Scientist: The target is a bacterial lipoate-protein ligase, or possibly one domain of it, and the binder is an antibody Fv.

Target sequence: MHGEYKVPGGKLVVVDLEVKDGLLADVRLSGDFFLEPPEALDDINASLCGLPAESDETSIAAAVARALPSGAELFGFSPEAVAVTVRRALA

Starting design: VH: EVQLQQSGPELVKPGASVKMSCKASGYTFTKYRMHWVKQKPGQGLEWIGYINPKYDYTKYNEKFKGKATLTSDKSSSTAYMELSSLTSEDSAVYYCARIPPPEYWGQGTLVTVSA VL: DIVMTQSPATLSVTPGDRVSLSCRASQSIISFLHWYRQKSHESPRLLIKYAKYLESGIPSRFSGSGSGSDFTLSINSVEPEDVGVYYCQNFVTDTITFGSGTKLEIK

Where does the antibody sit?

Colleague: Across two helical stretches of the target, E39 to D43 and T58 to A67, and nearby loops. The heavy chain meets the acidic first stretch and the region from R66 to S70, while the light chain covers the second helix and the loop around P52. Numbering runs sequentially along each chain. All structures and outcomes here are computed predictions, untested by experiment.

Scientist: The starting design is our first incumbent, the best so far. What does light Y50→S do?

Colleague: It is predicted to bind much more weakly. The tyrosine rests on target L51 and P52, and the variant has no reliable pose. Serine is probably too small to cover that hydrophobic patch.

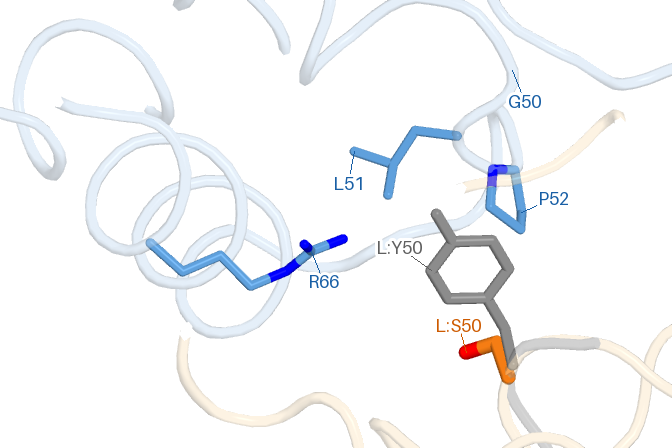
Light Y50→S overlaid on the earlier pose near target L51 and P52, with the old side chain gray, the new one orange and the target blue. Each close-up shows one of several predicted models, with close polar atoms joined by dashes; the text counts only contacts that most of the models share.

Scientist: What about heavy R33→F together with light T93→S?

Colleague: Predicted binding is far weaker, with no dependable placement. Heavy R33 donates hydrogen bonds to the backbone of target R66 and A67, which phenylalanine cannot do, whereas light T93 only grazes target R66. I suspect the arginine's loss, but the trial doesn't separate the two.

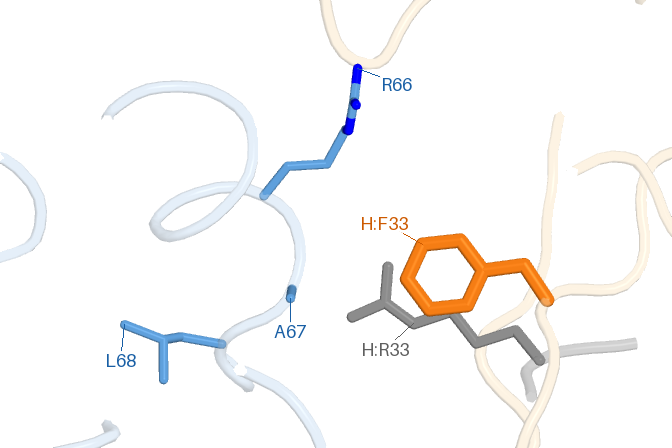
Heavy R33→F beside target R66, A67 and L68.

Scientist: And light F32→Q?

Colleague: That is expected to be a much weaker binder. The ring lies along the target helix on S59, A62, A63 and R66. With glutamine no convincing pose emerges, perhaps because a flexible side chain can't replace that flat surface.

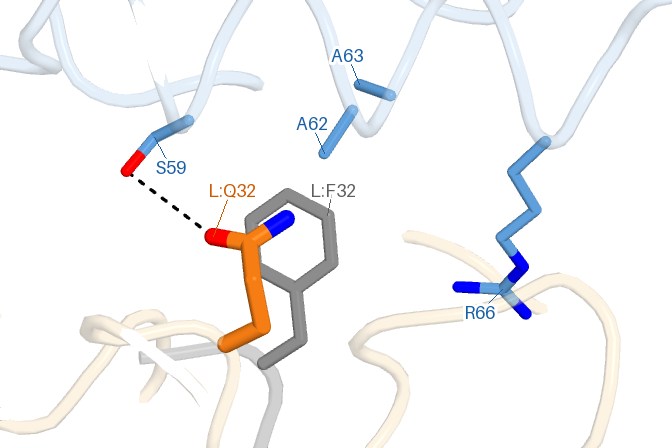
Light F32→Q facing target S59, A62, A63 and R66.

Scientist: How does heavy K54→R fare?

Colleague: It is predicted to bind more tightly and becomes the incumbent. Arginine loses the lysine's hydrogen bond to the target E39 backbone, but keeps the packing on E39 and the salt bridge to D42. It also packs against D42, and heavy Y55 gains contact with target P37. The broader charged group may suit this acidic patch.

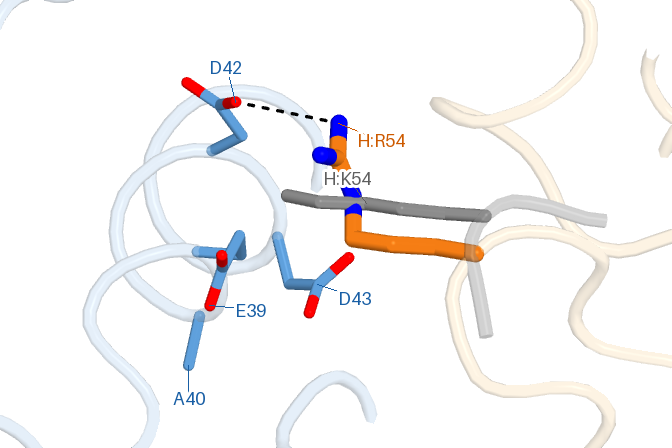
Heavy K54→R near target E39, D42 and D43.

Scientist: Next door, what happens with heavy Y55→R?

Colleague: Predicted binding becomes much weaker, and the pose is uncertain. The tyrosine packs against target P37, E39, D43 and P69, and hydrogen bonds to D43 and the A40 backbone. A positive charge apparently can't replace that fit, even among acidic residues.

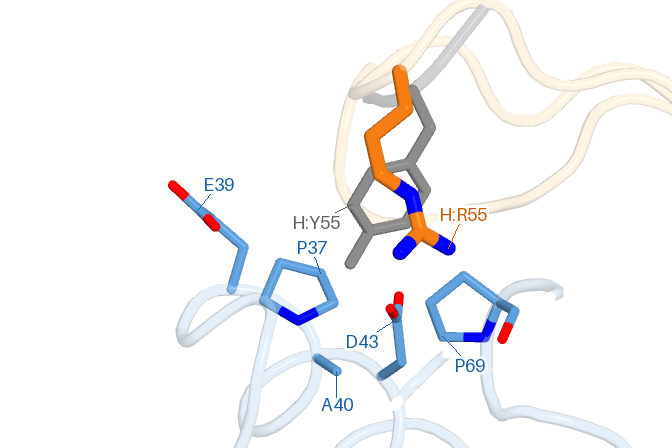
Heavy Y55→R overlaid on the earlier pose, with target P37, E39, A40, D43 and P69.

Scientist: What comes of light S31→I?

Colleague: This is expected to be a stronger binder, so it takes over as incumbent. Serine has no lasting contact with the target, while isoleucine packs on target S59, plausibly filling unused space beside the helix.

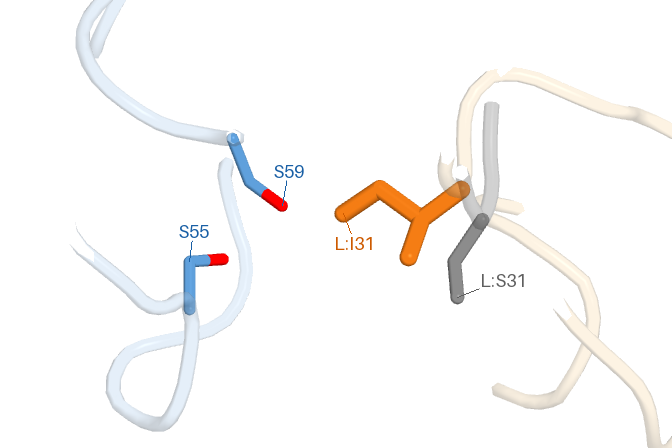
Light S31→I near target S55 and S59.

Scientist: And heavy N52→R?

Colleague: Predicted binding is about the same, and the incumbent stays. Unlike asparagine, arginine engages the target, forming a salt bridge with D43 and a hydrogen bond to the A67 backbone. But heavy R33 loses its own bond to A67, and heavy Y55 its packing on target E39. With smaller shifts elsewhere, gains and losses seem to cancel.

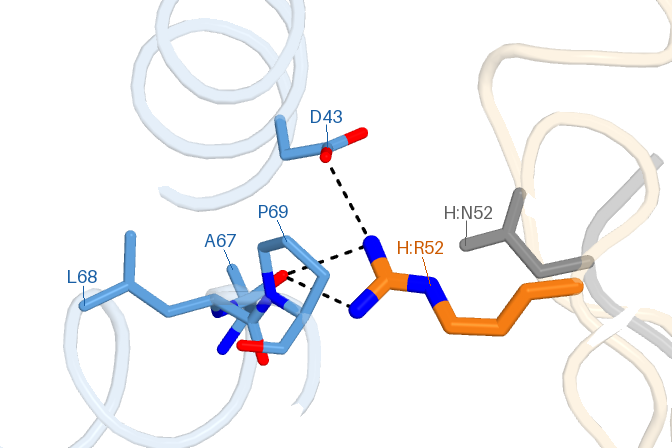
Heavy N52→R among target D43, A67, L68 and P69.

Scientist: Suppose we take heavy Y55→G?

Colleague: The variant is predicted to bind more weakly. Glycine gives up the tyrosine's packing and its hydrogen bond to target D43. Heavy N52 picks up a bond to D43 and heavy Y57 packs on target P69, apparently without making up the loss.

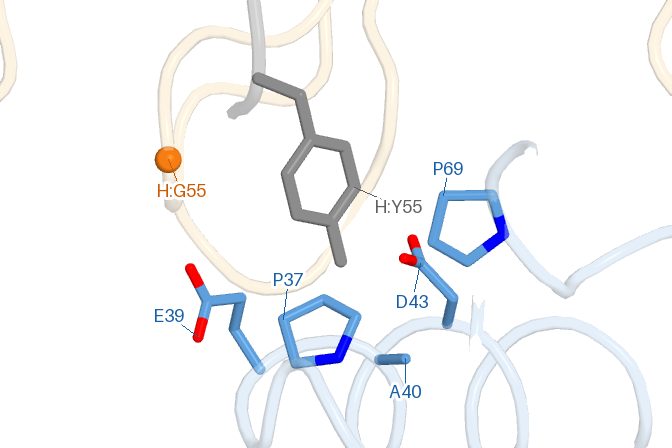
Heavy Y55→G beside target P37, E39, A40, D43 and P69.

Scientist: What about light F32→H with light E55→Q?

Colleague: The pair is expected to make a weaker binder. Histidine hydrogen bonds to target S59 and R66 and packs on R66, but lacks phenylalanine's packing on A62 and A63. Light 55 makes no stable target contact either way. This trial can't assign the cost to either mutation.

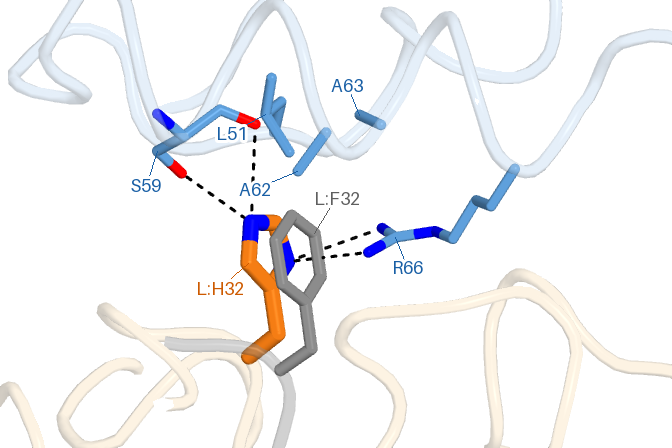
Light F32→H near target S59, A62, A63 and R66.

Scientist: How about light Y50→I with light T93→I?

Colleague: Predicted binding is far weaker, and no trustworthy pose appears. Isoleucine is hydrophobic, but may not cover target L51 and P52 as a ring does. The mutation at light 93, on the fringe of target R66, could also contribute.

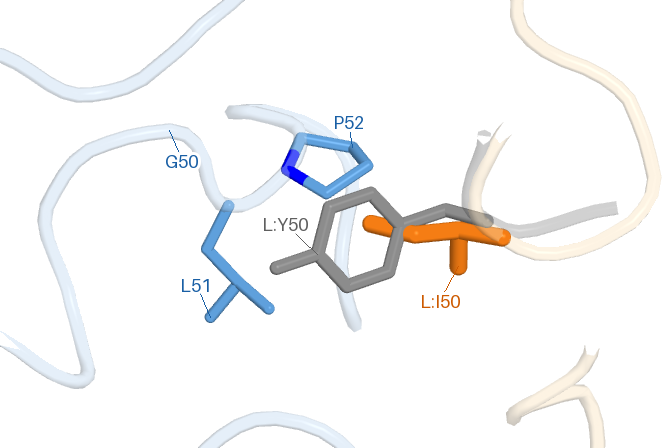
Light Y50→I overlaid on the earlier pose, with target G50, L51 and P52.

Scientist: What do heavy Y57→L and light F91→W do together?

Colleague: They give a design predicted to bind more tightly, and both pass into the new incumbent. At heavy 57, packing moves from target S70 to P69, a natural nonpolar partner for leucine. Tryptophan keeps the packing and backbone hydrogen bond with target R66, and its larger ring may cover the arginine better. Either or both could be responsible.

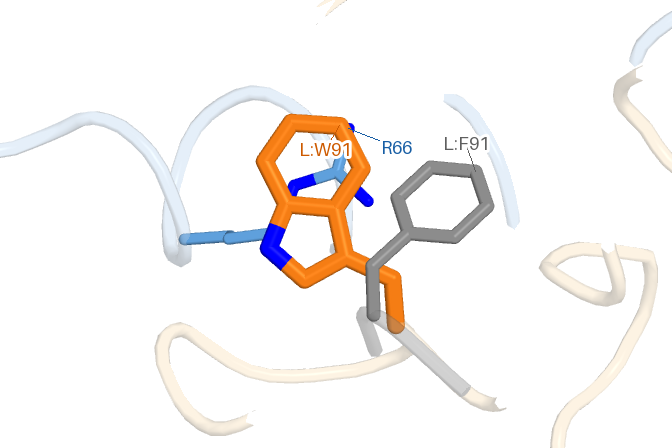
Light F91→W against target R66.

Scientist: And light Y50→H?

Colleague: Predicted binding hardly changes, so tyrosine stays. Histidine retains the packing on target L51 and P52 and adds a hydrogen bond to the G50 backbone. Alongside the serine and isoleucine trials, that suggests a flat ring is what matters here.

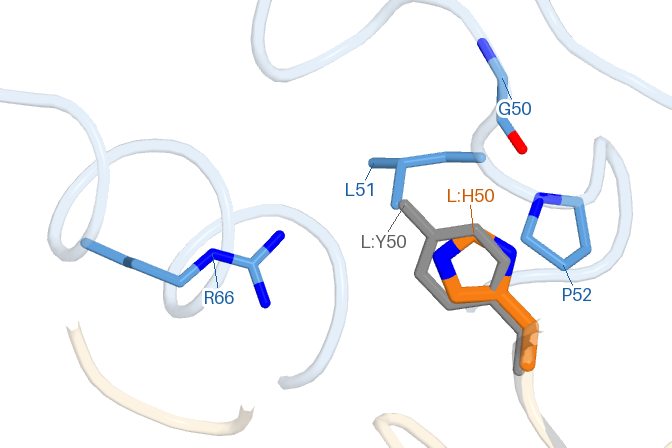
Light Y50→H near target G50, L51 and P52.

Scientist: What follows from light T93→S with light D94→E?

Colleague: The variant is expected to bind about as well, and isn't kept. Both positions only brush target R66, before and after. Tolerance of serine here adds to the suspicion that heavy R33→F caused the earlier loss.

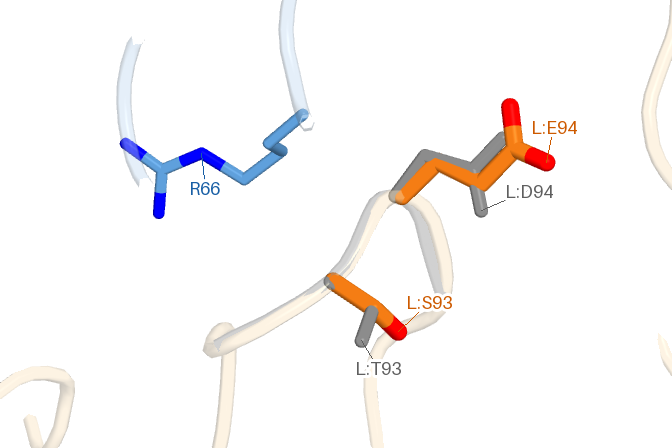
Light T93→S and D94→E near target R66.

Scientist: Does light I29→V matter?

Colleague: Predicted binding is essentially unchanged, and the incumbent holds. Neither side chain has a steady hold on the target. Heavy R33 loses its packing on target A67, at no evident cost.

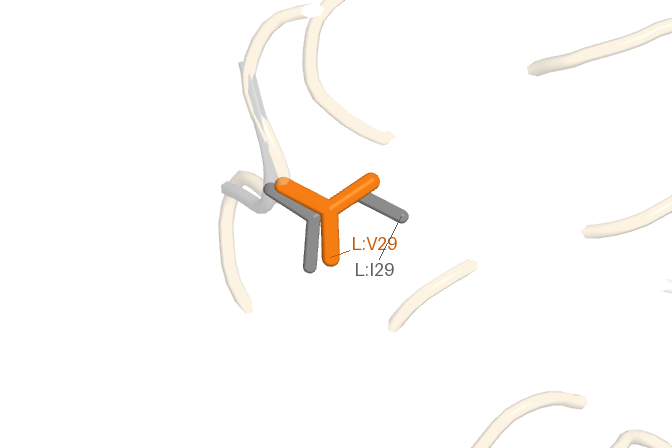
Light I29→V, with no target residue close enough to draw.

Scientist: What about light I31→W?

Colleague: It is predicted to bind much more weakly. In the incumbent, isoleucine packs on target P52 and S59. Tryptophan keeps S59 but trades P52 for S55, and heavy R33 again loses its packing on target A67. The ring may be too bulky, though these contacts don't fully explain so large a drop.

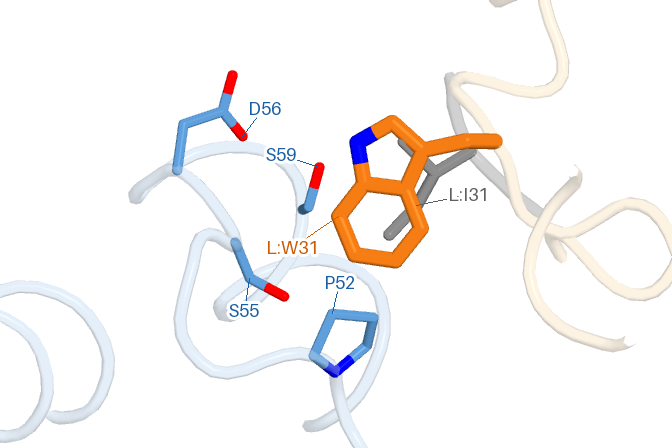
Light I31→W among target P52, S55, D56 and S59.

Scientist: How does heavy N52→R do on the present incumbent?

Colleague: Again, predicted binding is about level, and it isn't adopted. Arginine reaches target D43 and the A67 backbone, while heavy R33 loses its hold on A67 and heavy Y55 its packing on target E39. The two arginines seem to compete for one backbone site.

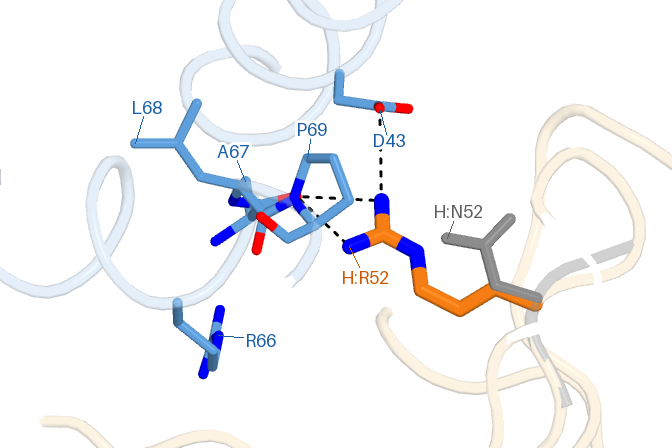
Heavy N52→R near target D43, R66, A67 and P69.

Scientist: And light Y53→K?

Colleague: It is expected to be a comparable binder, leaving the incumbent in place. Lysine keeps the packing on target L23 and P52 and turns the hydrogen bond with E54 into a salt bridge. However, light K52 loses its bridge to E54, so the charge pairing merely changes hands.

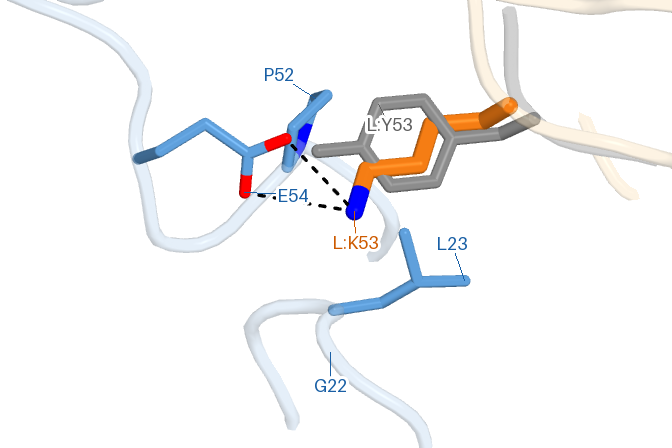
Light Y53→K beside target L23, P52 and E54.

Scientist: What does light F32→H do alone?

Colleague: Predicted binding stays about the same, so phenylalanine remains. Histidine again trades packing on target S59, A62 and A63 for hydrogen bonds to S59 and R66, while light I30 and D94 gain packing on target T58 and R66, respectively. Light E55→Q might explain the earlier paired loss, but the incumbent has also changed since then.

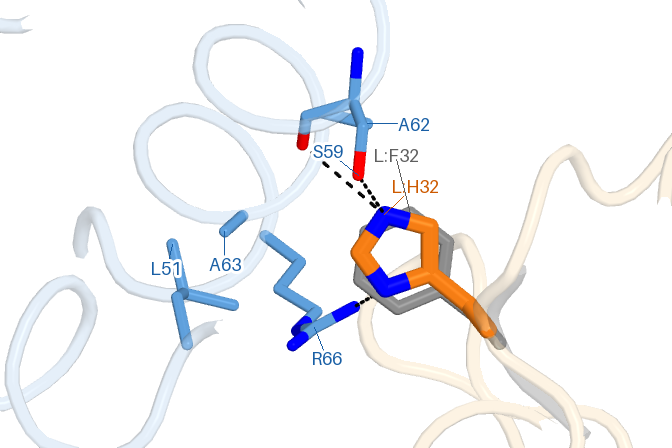
Light F32→H facing target S59, A62, A63 and R66.

Scientist: Which design is best overall?

Colleague: The one carrying heavy K54→R and Y57→L with light S31→I and F91→W. It is predicted to bind much more tightly than the starting design, and its modelled interface is confident.

Final design: VH: EVQLQQSGPELVKPGASVKMSCKASGYTFTKYRMHWVKQKPGQGLEWIGYINPRYDLTKYNEKFKGKATLTSDKSSSTAYMELSSLTSEDSAVYYCARIPPPEYWGQGTLVTVSA VL: DIVMTQSPATLSVTPGDRVSLSCRASQSIIIFLHWYRQKSHESPRLLIKYAKYLESGIPSRFSGSGSGSDFTLSINSVEPEDVGVYYCQNWVTDTITFGSGTKLEIK

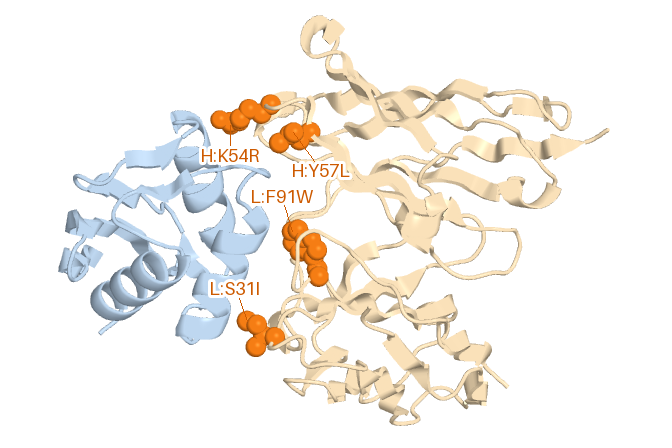
The final complex, with the target pale blue, the binder pale orange and side chains that differ from the start as orange spheres.

Scientist: So what does this target want from a binder?

Colleague: The predictions favor rings on its exposed nonpolar patches: tyrosine or histidine at light 50 over target L51 and P52, phenylalanine or perhaps histidine at light 32 along the helix, and tyrosine at heavy 55 between target P37, D43 and P69. They favor arginine at heavy 54 for target D42, and probably at heavy 33 for the backbone around target A67. Light 31 suits a medium hydrophobic side chain like isoleucine. Leucine at heavy 57 on target P69 and tryptophan at light 91 on target R66 are supported as a pair.

The predictions argue against replacing the rings at light 32, light 50 and heavy 55 with small or flexible side chains, and against tryptophan at light 31. Extra positive charges bring no predicted gain when they displace a neighbor's contact, and neither do conservative mutations at the fringe.